Student: The target is a type II toxin-antitoxin system HicB family antitoxin from a Chloroflexota bacterium: MNPQHYSMLIQWDDEDNIYIVSIPELKLKTHGKTYDEAVKNALEVIELWLEVATSDGRPIPPPQKYVA

The starting nanobody is: DVQLVESGGGVVQPGGSLRLSCVASGYISYINKMGWYRQAPGKEREKVAHIFNNGYTSYADSAKGRFTISRDESKNTVYLQMNSLRPEDTAAYYCRADINFNFEYYWGQGTLVTVSS

Every structure here, and every gain, loss or tie, is computed rather than measured.

Numbering sequentially along each chain, what comes of editing the binder's phenylalanine 52 to leucine, serine 58 to asparagine and asparagine 100 to arginine?

Tutor: The first two sit in CDR2 and the third in CDR3, with unknown contacts because the starting design has no reliable placement. The candidate ranks worse than this parent. It cannot be placed either, and no single edit can be blamed.

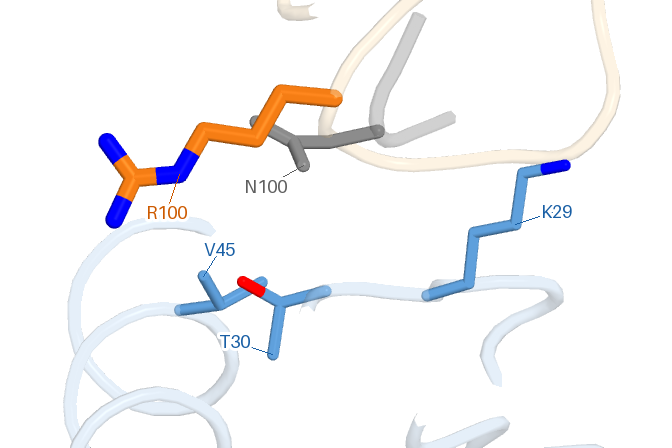
Asparagine 100 to arginine, with the old side chain gray, the new one orange, and target Lys29, Thr30 and Val45 blue. Dashes in these pictures mark polar contacts in a single prediction; a bond that most other predictions lack is treated as absent in the text.

Student: What about phenylalanine 101 to leucine, in CDR3?

Tutor: Phe101 has no known partners, and the ranking is about level. The pose remains uncertain, and the parent stays.

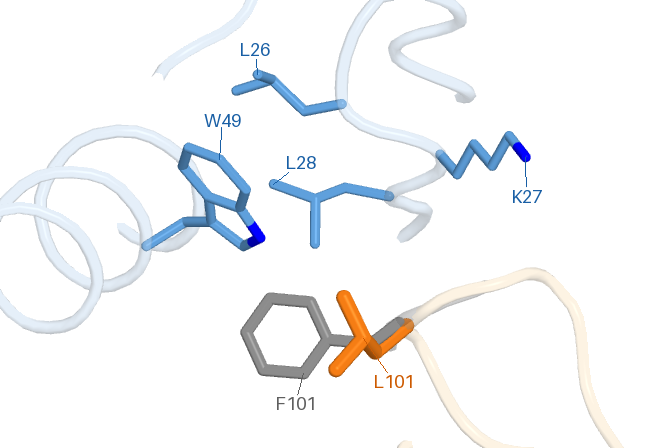
Phenylalanine 101 to leucine, with target Lys27, Leu28 and Trp49.

Student: And phenylalanine 103 to leucine, in the same loop?

Tutor: Again the original contacts are unknown. This ranks worse, with no trustworthy pose to explain why.

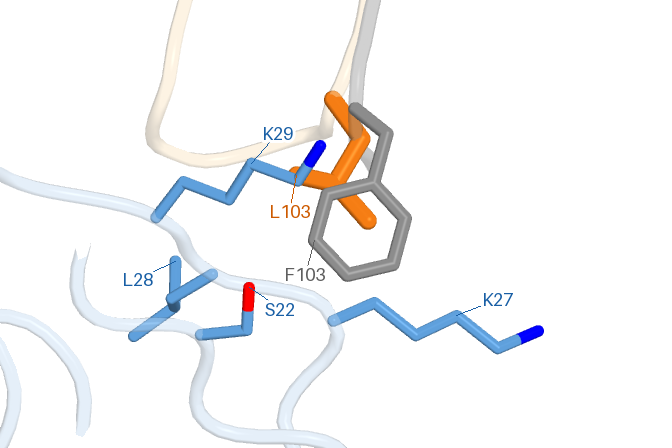
Phenylalanine 103 to leucine, with target Lys27, Leu28 and Lys29.

Student: How does aspartate 98 to proline fare?

Tutor: This CDR3 residue's partners are also unresolved. The candidate ranks worse and remains unplaced. Proline restricts the backbone and might distort the loop.

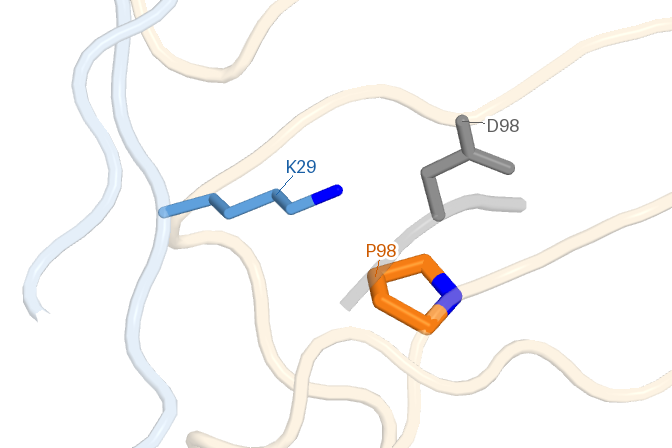
Aspartate 98 to proline, with target Lys29.

Student: What about phenylalanine 52 to glutamate, tyrosine 56 to isoleucine and asparagine 100 to aspartate?

Tutor: These span CDR2 and CDR3, with no established contacts. Together they rank worse. They remove aromatic rings and add negative charge, but without a dependable pose the cause is unclear.

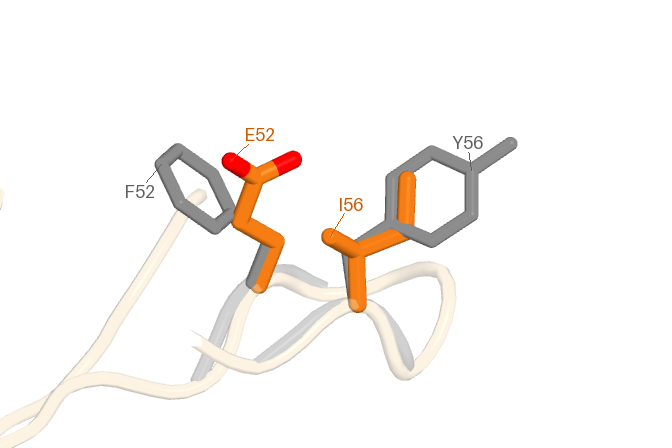
Tyrosine 56 to isoleucine and phenylalanine 52 to glutamate, with the old binder overlaid on the new pose and no target residue close enough to draw.

Student: And phenylalanine 103 to tyrosine?

Tutor: Phe103's contacts are unknown. Tyrosine ranks better, and this candidate becomes the parent. A credible pose emerges, with Tyr103 against the target strand at Lys27, Leu28 and Lys29. Since leucine ranks worse here, a ring probably suits the lysines' long hydrocarbon stems, while the hydroxyl may suit their polar surroundings.

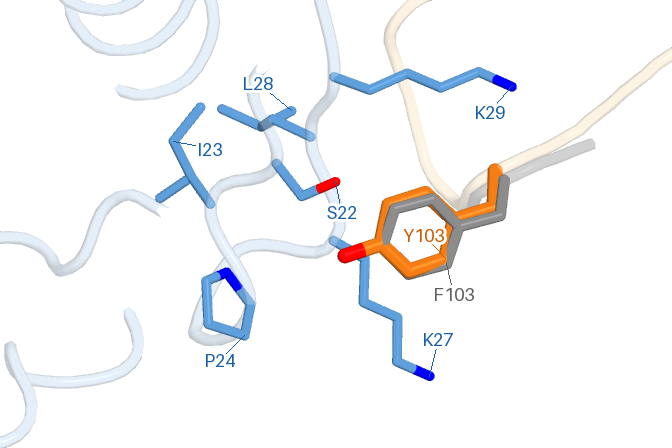
Phenylalanine 103 to tyrosine, with target Ser22, Lys27, Leu28 and Lys29.

Student: What does asparagine 32 to glycine do in CDR1?

Tutor: Asn32 only grazes target Lys29, Thr30 and His31. Glycine nevertheless ranks far worse, and the placement becomes uncertain. Its flexibility may unsettle the loop.

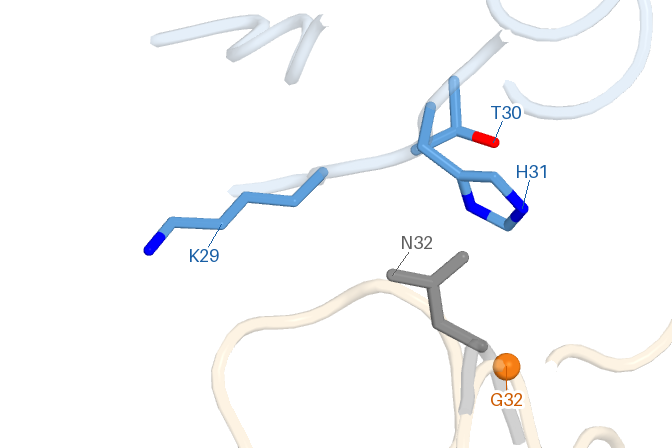
Asparagine 32 to glycine, with target Lys29, Thr30 and His31.

Student: And serine 58 to histidine?

Tutor: Ser58 sits against target Asp16 and hydrogen-bonds to it. The candidate ranks far worse, with no reliable pose. A ring may not fit where the small hydroxyl reaches the carboxylate.

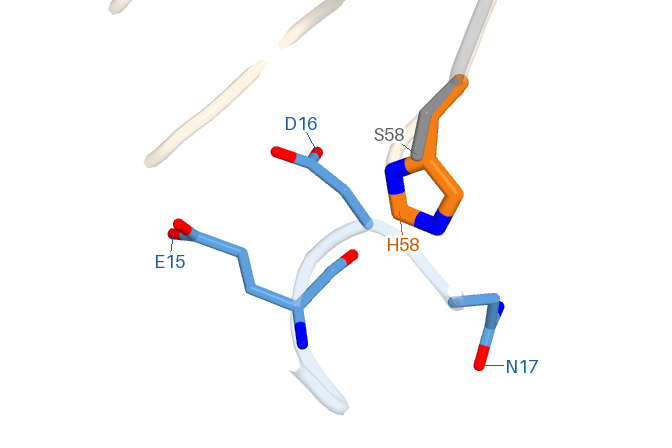
Serine 58 to histidine, overlaid on the parent's pose, with target Glu15, Asp16 and Asn17.

Student: How about histidine 50 to lysine, in CDR2?

Tutor: His50 also touches and hydrogen-bonds to target Asp16. Lysine ranks far worse and leaves the pose in doubt. Positive charge near an aspartate is apparently insufficient; histidine's shape and bonding geometry may matter more.

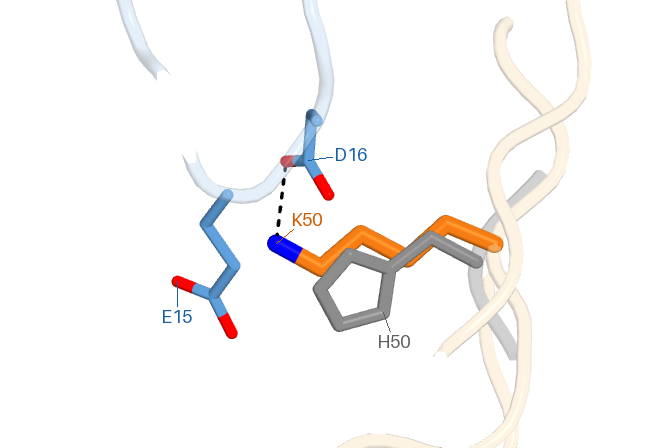
Histidine 50 to lysine, with target Glu15 and Asp16.

Student: What about tyrosine 56 to tryptophan?

Tutor: Tyr56 hydrogen-bonds to the target backbone at Asp16 and Asn17 and rests on target Ile18 and Lys33. The edit ranks far worse, and the binder loses its clear placement. Tryptophan is bulkier and lacks the hydroxyl, so it probably cannot fill both roles.

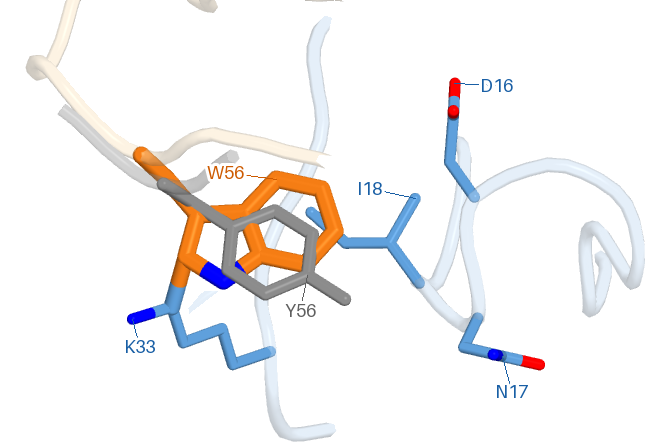
Tyrosine 56 to tryptophan, with target Asp16, Asn17, Ile18 and Lys33.

Student: And asparagine 32 to tyrosine?

Tutor: The parent's Asn32 brushes target Lys29, Thr30 and His31. This candidate ranks far better and becomes the parent. Tyr32 lies against Lys29, although binder Asp98 loses its salt bridge to that lysine and binder Asn54 stops packing against His31. A ring along the lysine's stem plausibly outweighs those losses, offering surface that asparagine and glycine lack.

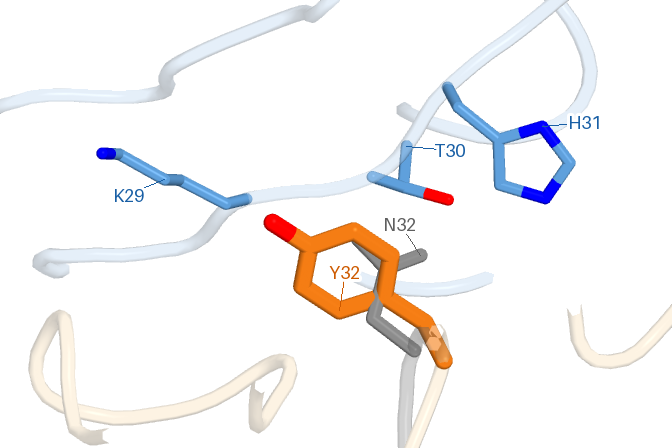
Asparagine 32 to tyrosine, with target Lys29, Thr30 and His31.

Student: How does serine 58 to histidine fare in this parent?

Tutor: Ser58 still touches and hydrogen-bonds to target Asp16. Once more histidine ranks far worse, without a dependable pose, suggesting a local misfit that the binder's Tyr32 cannot offset.

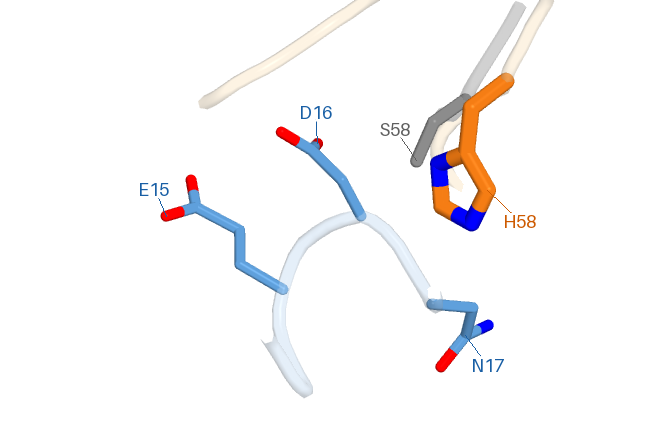
Serine 58 to histidine, with target Glu15, Asp16 and Asn17.

Student: What about asparagine 53 to serine, asparagine 54 to serine and asparagine 100 to serine together?

Tutor: In CDR2, Asn53 hydrogen-bonds to target His31 and Asn54 to target Glu37. Asn100 pairs backbone to backbone with target Lys29, also bonds to that backbone through its side chain, and touches target Val45.

The combination ranks better and is carried forward. Ser53 only skims His31, while Ser54 trades Glu37 for hydrogen bonding and packing with His31. Ser100 preserves the old contacts, and binder Tyr32 now also reaches target Thr30. Shorter polar side chains may let the loops settle against the strand, but no edit can be credited alone.

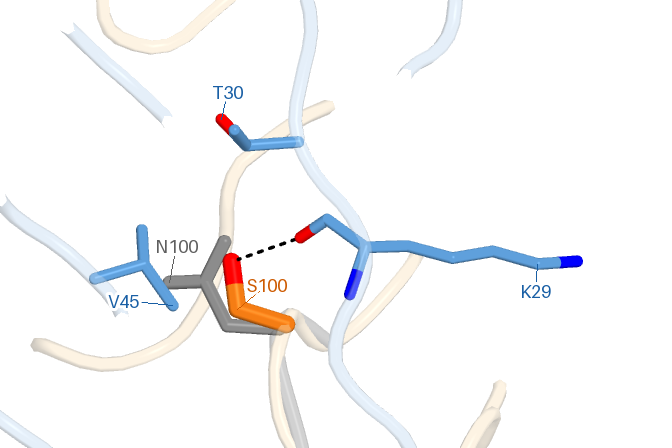
Asparagine 100 to serine, with target Lys29, Thr30 and Val45.

Student: And serine 58 to arginine?

Tutor: Ser58 holds its hydrogen bond to target Asp16 in the parent. Arginine ranks far worse. It still touches Asp16 but bonds to the target backbone at Glu15 and Asp16 instead. Binder Lys47, in the framework, swaps its bond to Glu15's backbone for a salt bridge with that residue. As with histidine, extra bulk probably disrupts the close fit around the carboxylate.

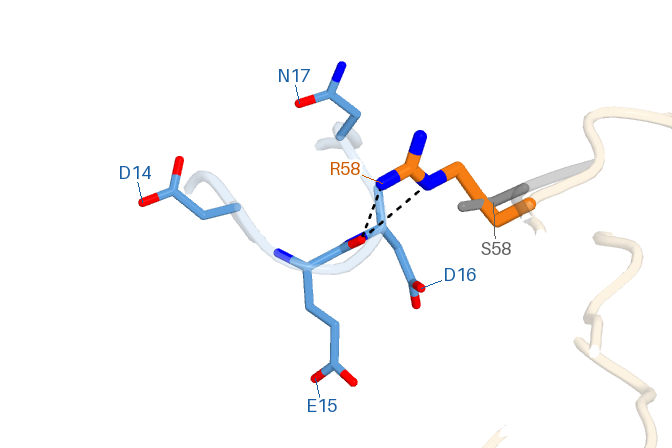
Serine 58 to arginine, with target Asp14, Glu15, Asp16 and Asn17.

Student: What comes of tyrosine 56 to histidine, serine 58 to aspartate and serine 100 to phenylalanine?

Tutor: Tyr56 meets target Asp16, Asn17, Ile18 and Lys33; Ser58 meets target Asp16; and Ser100 meets target Lys29 and Val45. The candidate ranks far worse. His56 loses the bond to Asn17's backbone. Asp58 bonds to Asn17 but puts negative charge beside Asp16. Phe100 loses the side-chain bond to Lys29, and binder Phe101 comes away from target Leu48. Repulsion and lost contacts could both contribute, though the edits cannot be separated.

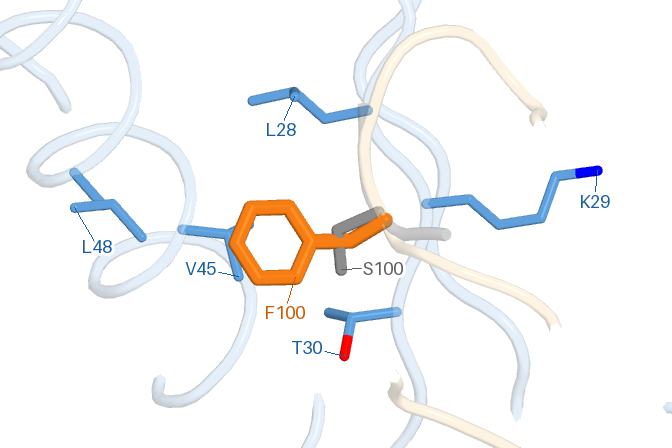
Serine 100 to phenylalanine, with target Lys29, Val45 and Leu48.

Student: How about phenylalanine 52 to tyrosine?

Tutor: Phe52 nestles against target Asp16, Ile18 and His31. The ranking is essentially unchanged, so the parent stays. Tyr52 keeps those contacts and adds a hydrogen bond to Asp16, which may only repay the cost of taking its hydroxyl out of water.

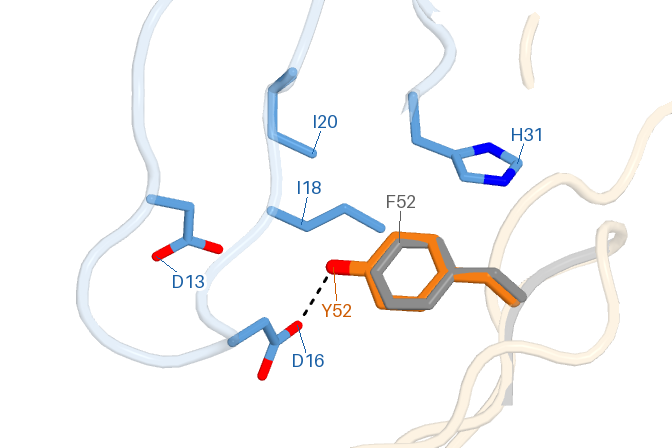
Phenylalanine 52 to tyrosine, with target Asp16, Ile18 and His31.

Student: And phenylalanine 101 to leucine in this parent?

Tutor: Phe101 covers a hydrophobic patch of target Leu28, Leu48 and Trp49. This time leucine ranks worse. It makes only glancing contact with target Lys27, Leu28 and Trp49, and is probably too small to span the patch. The earlier tie may reflect a parent with no settled interface to lose.

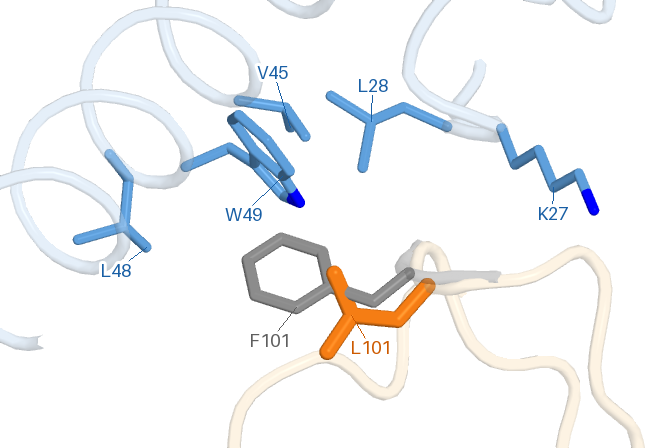
Phenylalanine 101 to leucine, with target Leu28, Leu48 and Trp49.

Student: What about serine 100 to tyrosine?

Tutor: Ser100 bonds to target Lys29's backbone through both its backbone and side chain, and touches target Val45. The candidate ranks worse. Tyr100 keeps the backbone pairing and Val45 contact and reaches target Thr30, but loses the side-chain bond, as phenylalanine does. That bond seems to be worth more than added packing.

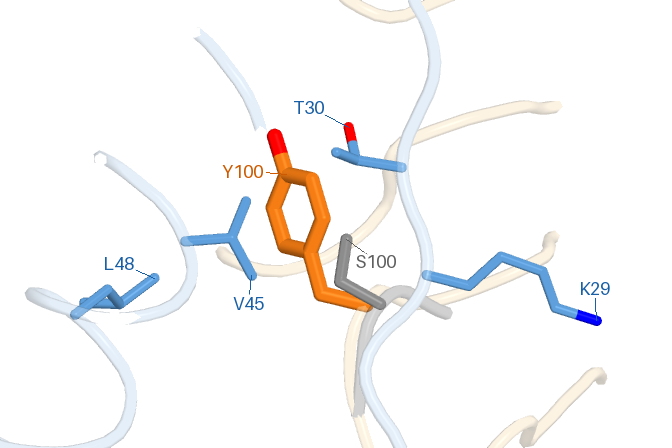
Serine 100 to tyrosine, with target Lys29, Thr30 and Val45.

Student: Which design is best overall?

Tutor: The one carrying phenylalanine 103 to tyrosine, asparagine 32 to tyrosine, and asparagines 53, 54 and 100 to serine. It ranks far better than the start and has a confidently predicted interface.

Its sequence is: DVQLVESGGGVVQPGGSLRLSCVASGYISYIYKMGWYRQAPGKEREKVAHIFSSGYTSYADSAKGRFTISRDESKNTVYLQMNSLRPEDTAAYYCRADISFNYEYYWGQGTLVTVSS

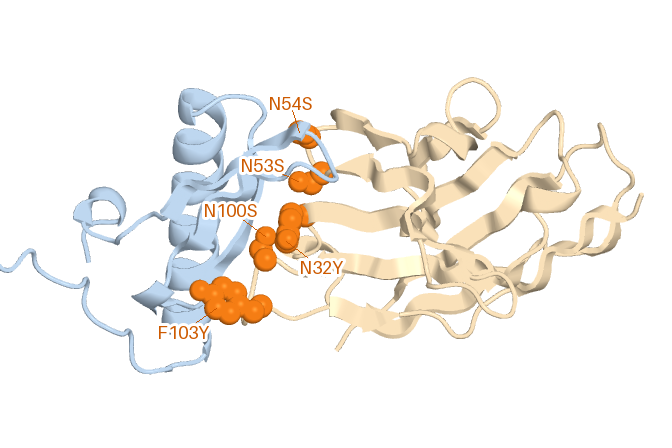
The final complex, with the target pale blue, the binder pale orange and side chains that differ from the start as orange spheres.

Student: What does this target want from a binder?

Tutor: The predictions favor tyrosines at binder positions 32 and 103, lying along the target strand around Lys29. Binder Ser100 and Asn102 pair with that strand's backbone, and a small polar side chain appears to suit position 100. Beside them, binder Phe101 supplies a large hydrophobic ring for target Leu28, Leu48 and Trp49.

Around target Asp16, they favor hydrogen bonds from binder His50 and Ser58, alongside salt bridges from binder Lys33 and Lys47, which no candidate tests. Binder position 56 prefers tyrosine's ring and hydroxyl, position 52 accepts phenylalanine or tyrosine, and Ser54 offers a small polar partner for target His31.

In the binder, the predictions argue against glycine at 32, lysine at 50, tryptophan at 56, bulk at 58 or 100, leucine at 101 or 103, and probably negative charge facing target Asp16.